# Fitting a minibinder to a STAS/SEC14 domain-containing protein

The target, a STAS/SEC14 domain-containing protein from Cytophagales (possibly just one domain of it): MSASDKFRFANAFAEVQPDPEGFAYMRCRPGKRLLADYQDAMNALLRVIRNIGTGKALVDHMNIEPITTEEQQWVTANWLPRAVVQGNYRYAALLSPPATMAWLNQIDQHLLDWPRAPTFKHFSNEAEARAWLRAQTVVESHI

The starting minibinder, 65 residues long: MRLSEREAARRLRALYRRMVAAVERGDPRAFLRYKRQFRRVGRRAPRSVLENYRYRLAFFLQTGQ

Predicted complex (target, then binder):
Amino acid sequence: MSASDKFRFANAFAEVQPDPEGFAYMRCRPGKRLLADYQDAMNALLRVIRNIGTGKALVDHMNIEPITTEEQQWVTANWLPRAVVQGNYRYAALLSPPATMAWLNQIDQHLLDWPRAPTFKHFSNEAEARAWLRAQTVVESHI
Amino acid sequence: MRLSEREAARRLRALYRRMVAAVERGDPRAFLRYKRQFRRVGRRAPRSVLENYRYRLAFFLQTGQ
């Protein structure tokens, strides 16, 4: 059993796994979800981010249900701070419906003057998302 | 000239909502204008309040939500 099998996770909300190109990969399923299923999948994503060490994630949001208030509060107060500090989370490529992404991509270049925030970008095409992630400079963890 | 937690949260929340609305209507000039204001208010805000709204903004831009 390979080490990558150890980090594979799936539940009613999402599939999460390492990607051969050095990304943490997550695909969100359609449909309503339990808070616990959201949290379990996000924590699995963080374990993969920490394990691969590149700070890169490819996240498929094409079918995600809108985030609930409870999920938003938890992810911004708990998950994101841990991902930035513990996982060195730096780059996220998000697969998103085309109608949504034009505005977000215009904005993301100017978004945050905050050194530890992830840089993210939306794509409707997976090959373009992967190319963008490959091009990002990896800041290696200090040993 | 530092802001209280309550006043900082009030001002940063209002600017956060304006930035979200600018993204939703496709108005990058308005977004950048509110971001400059957010940064100015943020310099006067308690760190915990500023970081909370920075994470909220980062999450919105990551998920569209």

The site is largely hydrophobic. The binder's third helix lies against target helix residues such as Thr76 and Leu80 and strand residues such as Leu94 and Phe120. Its second helix meets the target loop around His110, and its tail reaches target Pro66 and Ile67.

All structures and binding outcomes here are computed predictions, not measurements. Each round makes substitutions in the best design so far, the incumbent. Substituted residues always belong to the binder.

## The binder's helices and the target loop around His110

Round 1. Lys35 hydrogen-bonds to the backbone of target His110 and Leu111, Ala58 grazes target Leu112 and Phe120, and Phe59 nestles among target Ile67, Gln72, Val75, Thr76 and Leu80. True or false: Lys35 to Leu, Ala58 to Lys and Phe59 to Tyr would favor binding?

Result: False; predicted binding weakens, and the starting design stays. No reliable binding arrangement emerges. Leucine cannot make lysine's side-chain hydrogen bonds, and the other substitutions bring polar groups into greasy surroundings, so any of them could be responsible.

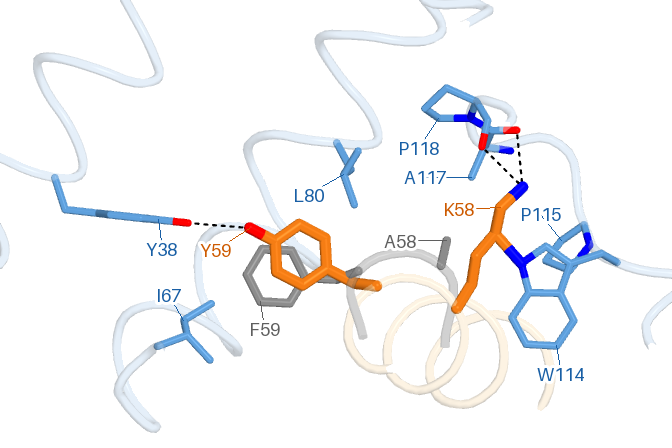
Phe59 to Tyr and Ala58 to Lys, with old side chains gray, new ones orange and target residues, including Ile67, Leu80 and Trp114, blue. Only one of the repeated predictions is pictured each time, with dashes for its possible hydrogen bonds; the description keeps to bonds found in a majority of the models.

Round 2. Pro28 skims target Gln106 and Ile107, Arg39 skims target Asp113, and Tyr55 rests on target Thr76, Leu80, Pro81 and Trp114. On a budget reserved for better binders, do Pro28 to Val, Arg39 to Tyr and Tyr55 to Val qualify?

Result: They don't; predicted binding is about flat, so they are set aside. Val55 keeps target Thr76 and Trp114 but loses Leu80 and Pro81. New hydrogen bonds, from binder Arg54 to the target's Asp113 backbone and binder Arg56 to target Gln72, may compensate.

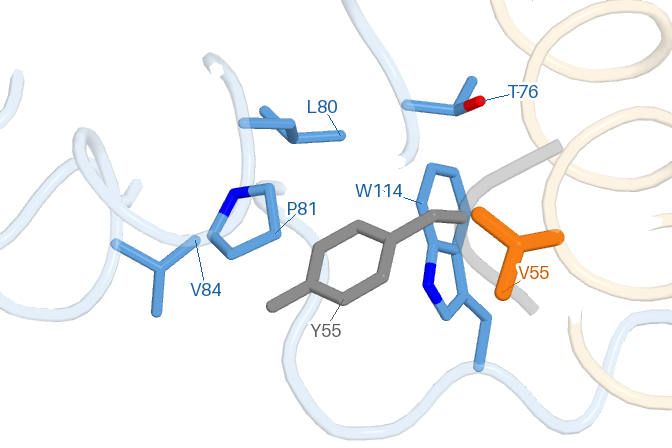
Tyr55 to Val beside target Thr76, Leu80, Pro81 and Trp114.

Round 3. Gly26, in a binder loop, brushes target Trp103, while Leu32 leans on target His110 and Arg54 on target Trp114. Do Gly26 to Ile, Leu32 to Thr and Arg54 to Met improve complementarity?

Result: No, modelled binding worsens, and the binder's placement becomes uncertain. Its loop may need glycine's flexibility, though the other substitutions could matter as much.

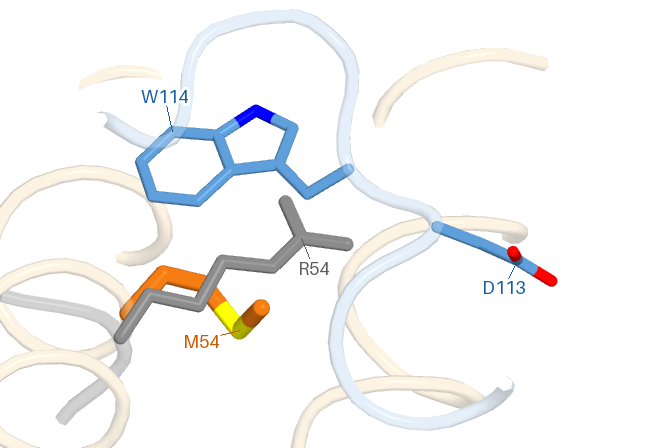
Arg54 to Met near target Asp113 and Trp114.

Round 4. On the third helix, Glu51 just reaches target Trp114, while Tyr55 covers that residue and the target helix around Leu80. True or false: Glu51 to Met and Tyr55 to Ile would strengthen binding?

Result: False; binding is predicted to weaken, with no dependable structure to explain why. Isoleucine may cover the patch poorly, but the smaller valine is tolerated in round 2, so size alone is an unlikely explanation.

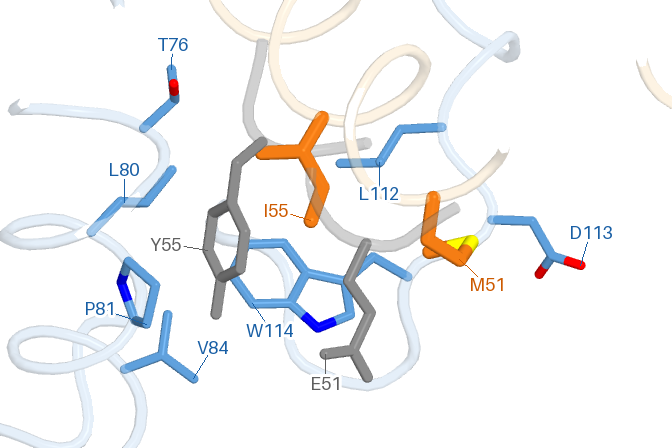
Tyr55 to Ile and Glu51 to Met with target Leu80, Pro81 and Trp114.

## The binder's tail and the adjoining helix

Round 5. Glu24 has no lasting target contact, and Arg39 grazes target Asp113. Gln65, in the tail, lies against target Pro66 and Ile67 and hydrogen-bonds with the target's Ile67 backbone and Gln72. If only improvements are affordable, do Glu24 to Asp, Arg39 to Met and Gln65 to Gly qualify?

Result: They don't; computed binding drops, and the complex is poorly defined. Glycine removes the side chain that rests on the target and adds flexibility, which plausibly loosens the tail.

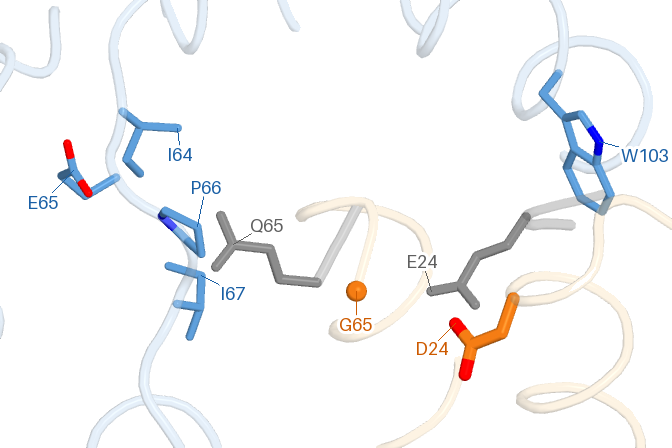
Gln65 to Gly and Glu24 to Asp with target Pro66, Ile67 and Trp103.

Round 6. Val23, on the first helix, touches target Leu104 and Ile107. On the third, Leu57 meets target Leu112, and Leu61 meets target Leu111 and Phe120. Do Val23 to Phe, Leu57 to Ala and Leu61 to Ala improve the fit?

Result: No, predicted binding worsens, and no convincing arrangement appears. Alanines probably leave gaps where the leucines bury hydrophobic surface, and phenylalanine could also crowd its neighbors.

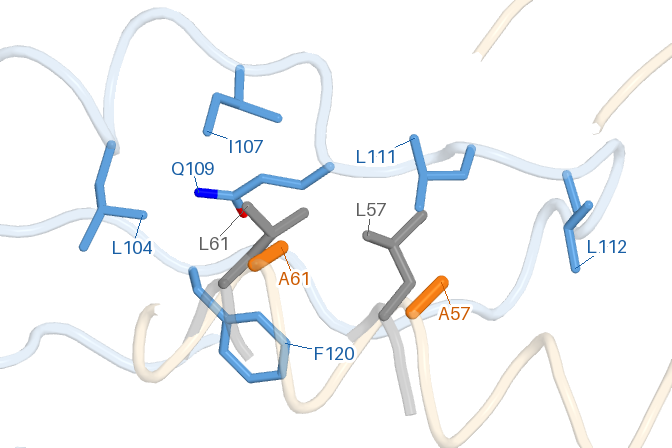
Leu61 to Ala and Leu57 to Ala near target Leu111, Leu112 and Phe120.

Round 7. Leu32 contacts target His110, and Arg56 target Thr76. Gln62 sits against target Tyr89 and Leu94, hydrogen-bonding to the tyrosine. True or false: Leu32 to Ser, Arg56 to Asn and Gln62 to Tyr would beat the incumbent?

Result: False; expected binding falls, with no trustworthy placement. The shorter side chains at 32 and 56 may give up useful packing, so this says little about a ring at 62 by itself.

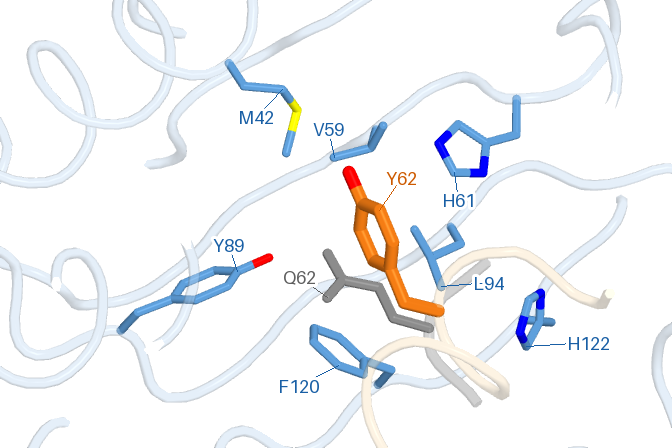
Gln62 to Tyr among target Val59, Tyr89, Leu94 and Phe120.

## The third helix against the target's helices and strands

Round 8. Tyr55 and Phe59, a helical turn apart, share target Thr76 and Leu80, and Phe59 extends to target Ile67, Gln72 and Val75. With room only for stronger binders, do Tyr55 to Val and Phe59 to Ile make the cut?

Result: They don't; predicted binding falls sharply, and the binder finds no clear position. Because Val55 is tolerated in round 2, suspicion falls on losing the ring at 59, or on losing both rings together.

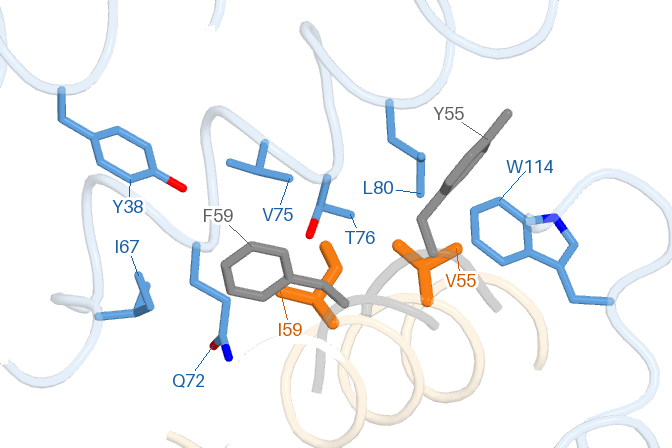
Phe59 to Ile and Tyr55 to Val facing target Ile67, Val75, Thr76 and Leu80.

Round 9. Lys35 bonds to the target backbone at His110 and Leu111, Arg54 lies on target Trp114, and Phe59 fills the space between target Ile67 and Leu80. Do Lys35 to Leu, Arg54 to Ala and Phe59 to Tyr improve complementarity?

Result: No, modelled binding worsens, leaving the new contacts uncertain. Leu35 and Tyr59 recur from round 1, which suggests that at least one is unwelcome, although alanine at 54 may add its own cost.

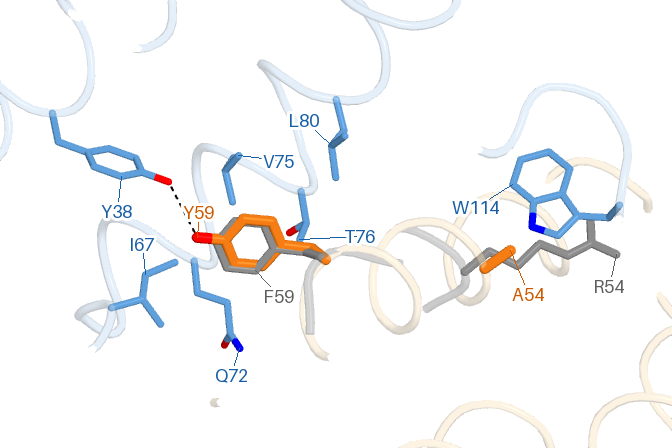
Phe59 to Tyr and Arg54 to Ala with target Ile67, Leu80 and Trp114.

Round 10. Asn52 brushes target Thr76, while Gln62 touches target Leu94 and hydrogen-bonds to target Tyr89. True or false: Asn52 to Asp and Gln62 to Phe would favor binding?

Result: True; predicted binding improves, and this design becomes the incumbent. Phe62 gives up the hydrogen bond but settles against target Val59, His61, Ala92, Leu94 and Phe120. Asp52 makes no lasting contact, so filling this mostly nonpolar pocket is the likelier source of the gain, though neither substitution is tested alone.

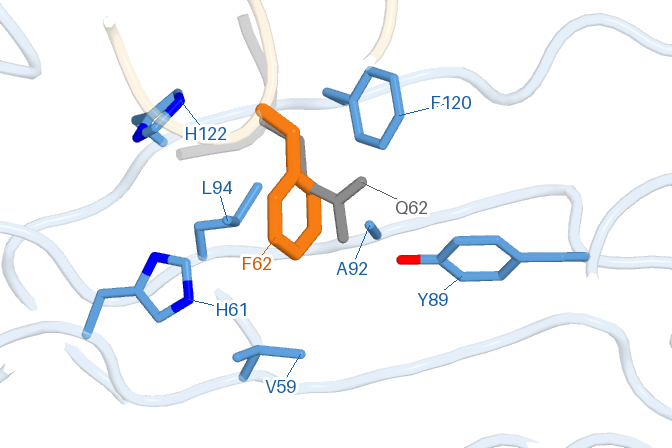
Gln62 to Phe among target Val59, His61, Ala92, Leu94 and Phe120.

Round 11. In the new incumbent, Pro28 has no regular partner, Arg54 rests on target Trp114, and Ala58 on target Leu112. Do Pro28 to His, Arg54 to Met and Ala58 to Val earn a place in a budget for improvements only?

Result: They don't; computed binding declines. Met54 and Val58 keep the same partners, and His28 grazes target Gln106 and Ile107, but binder Phe62 loses target Val59. The branched valine may nudge the helix out of its best seating.

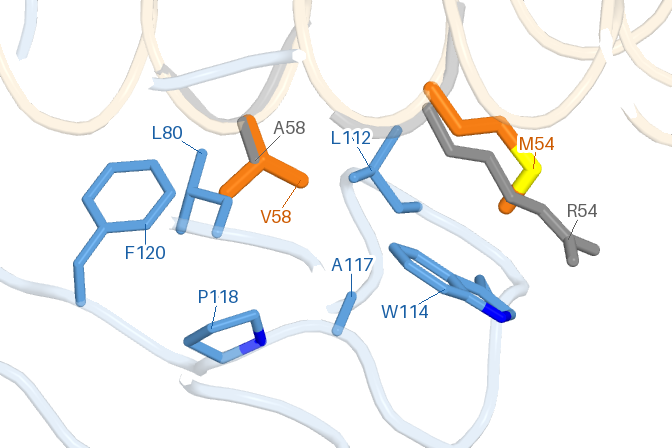
Ala58 to Val and Arg54 to Met near target Leu112, Trp114 and Phe120.

Round 12. Ala58 sits against target Leu112, whereas Phe60 has no consistent target contact. Do Ala58 to Gly and Phe60 to Leu make the surfaces match better?

Result: No, predicted binding is much worse. Gly58 only skims target Phe120, and Leu60 remains unengaged. Binder Leu57 loses target Leu112, and binder Phe62 loses target Val59 and Ala92. Glycine removes a methyl group and tends to destabilize helices, which could explain why the losses spread.

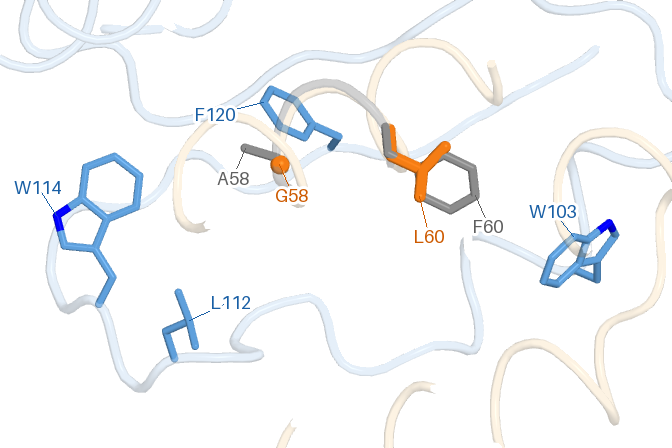
Ala58 to Gly and Phe60 to Leu with target Trp103, Leu112 and Phe120.

## The interface core and its rim

Round 13. The binder's loop residues Gly26 and Gly64 have no stable target partners, while Tyr55 now covers target Thr76, Leu80, Pro81 and Val84. True or false: Gly26 to His, Tyr55 to Met and Gly64 to Ile would help binding?

Result: False; predicted binding drops steeply, and no reliable complex forms. The glycines may permit backbone shapes that larger residues resist, and methionine's effect cannot be separated from theirs.

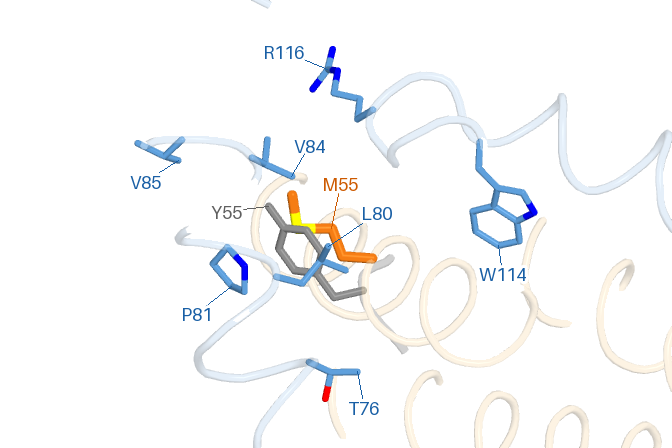
Tyr55 to Met beside target Thr76, Leu80, Pro81 and Val84.

Round 14. Lys35 hydrogen-bonds to the target's His110 backbone, and Phe59 contacts target Ile67, Gln72, Val75 and Leu80. If the budget covers only tighter binders, do Lys35 to His and Phe59 to Tyr qualify?

Result: They don't; expected binding is far weaker, with the binder's position unresolved. Histidine may be too short to reach the target backbone, and tyrosine's hydroxyl may be buried without a partner. Tyr59 again arrives with a change at 35, so the blame cannot be divided.

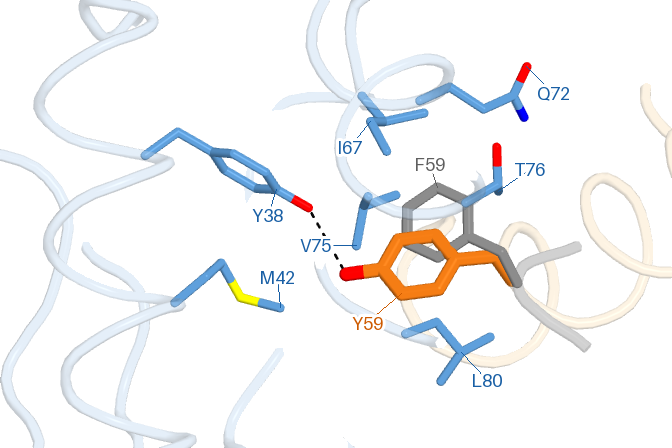
Phe59 to Tyr among target Tyr38, Ile67, Val75 and Leu80.

Round 15. Glu51 holds no lasting contact, Tyr55 lies on the target helix around Leu80, and Phe62 occupies the pocket by target Leu94 and Phe120. Do Glu51 to Gln, Tyr55 to Met and Phe62 to Trp improve complementarity?

Result: Yes, predicted binding improves greatly, and all three substitutions join Asp52 in the new incumbent. Trp62 keeps most of the pocket contacts, loses target Ala92, adds target Met42 and hydrogen-bonds to target Tyr89. Its indole seems to unite phenylalanine's bulk with glutamine's ability to donate a hydrogen bond.

Met55 retains tyrosine's partners and adds target Val85 and Trp114, perhaps because a flexible chain follows this surface well. That points toward the glycine substitutions as the trouble in round 13. Gln51 only brushes target Pro81 and Val85. The credit belongs to the set.

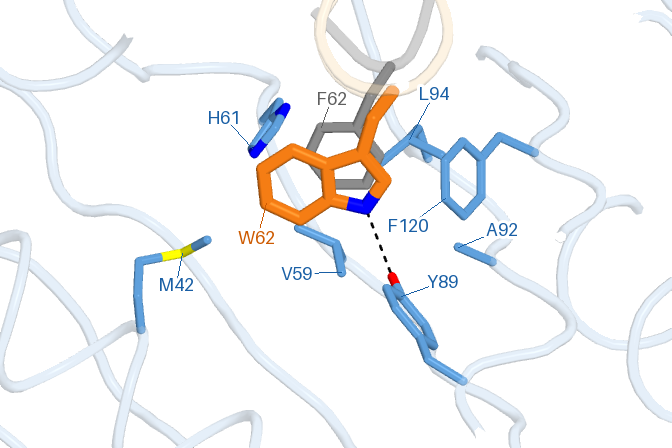
Phe62 to Trp among target Met42, Val59, Tyr89, Leu94 and Phe120.

Round 16. Lys35 holds the target's His110 backbone and touches its Leu111, Met55 spans the patch around target Pro81, and Trp62 fills the pocket by target Tyr89. True or false: Lys35 to Tyr, Met55 to Val and Trp62 to Leu would favor binding?

Result: False; modelled binding is far weaker, and the binder shifts on the target. Tyr35 loses the hydrogen bond, Val55 keeps only target Thr76 and Trp114, and Leu62 moves toward target Gln109, Leu112 and Trp114. The smaller side chains probably anchor the third helix less well, with the loss at 35 possibly contributing.

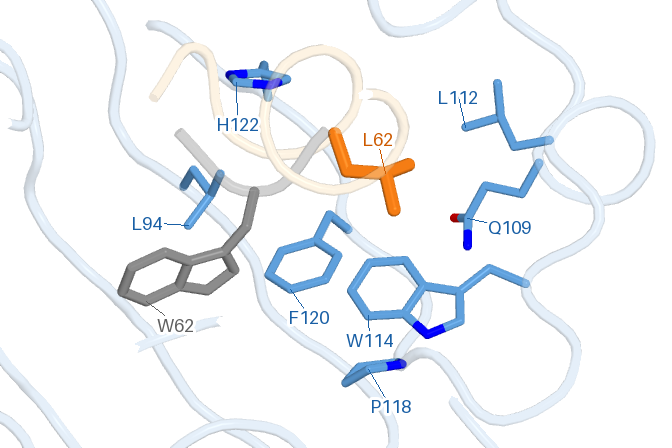
Trp62 to Leu with target Leu94, Gln109, Leu112, Trp114 and Phe120.

Round 17. Gln51 lightly touches target Pro81 and Val85, and Arg54 lies against target Trp114. When only gains are worth paying for, do Gln51 to Arg and Arg54 to Met qualify?

Result: They don't; predicted binding falls a long way, with no dependable structure to inspect. Arginine at 54 may suit the tryptophan ring and the neighboring acidic target Asp113. Every variant replacing it fares worse, but each carries other substitutions, so Arg51 could also be at fault.

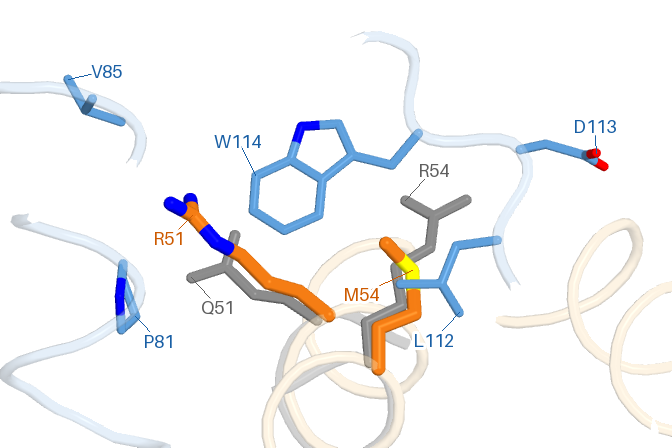
Arg54 to Met and Gln51 to Arg near target Pro81, Val85, Asp113 and Trp114.

## The whole interface

The best design comes from round 15 and is predicted to bind far better than the start. Its net substitutions are Glu51 to Gln, Asn52 to Asp, Tyr55 to Met and Gln62 to Trp.

Its sequence: MRLSEREAARRLRALYRRMVAAVERGDPRAFLRYKRQFRRVGRRAPRSVLQDYRMRLAFFLWTGQ

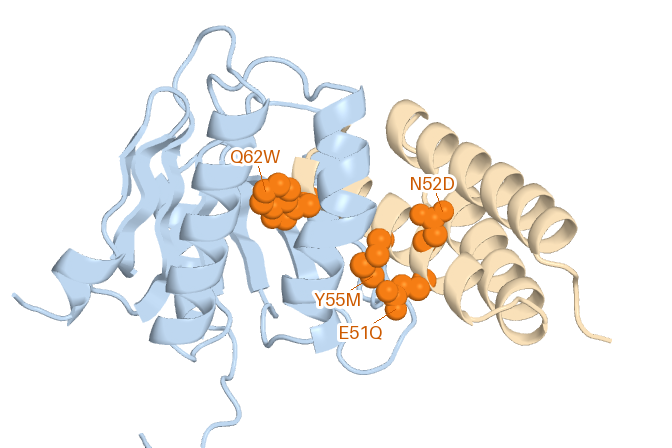
The final complex, with the target pale blue, the binder pale orange and side chains that differ from the start as orange spheres.

The predictions favor an interface carried by the binder's third helix. Position 62 does best with a large aromatic side chain, especially tryptophan, which fills the pocket over the target's strands and hydrogen-bonds to its Tyr89. Flexible, nonpolar methionine suits position 55, and phenylalanine suits 59, both against the target helix around Leu80. Alanine at 58 and leucines at 57 and 61 complete this hydrophobic face.

Around that core, the predictions favor keeping long polar side chains: binder Lys35 for the target's His110 backbone, Arg54 for its Trp114, and Gln65 for its Ile67 backbone. They disfavor combinations that trim the leucines, alter Ala58, put tyrosine or isoleucine at 59, or replace the binder's loop glycines. Because every round changes several residues, these preferences are inferences from combinations.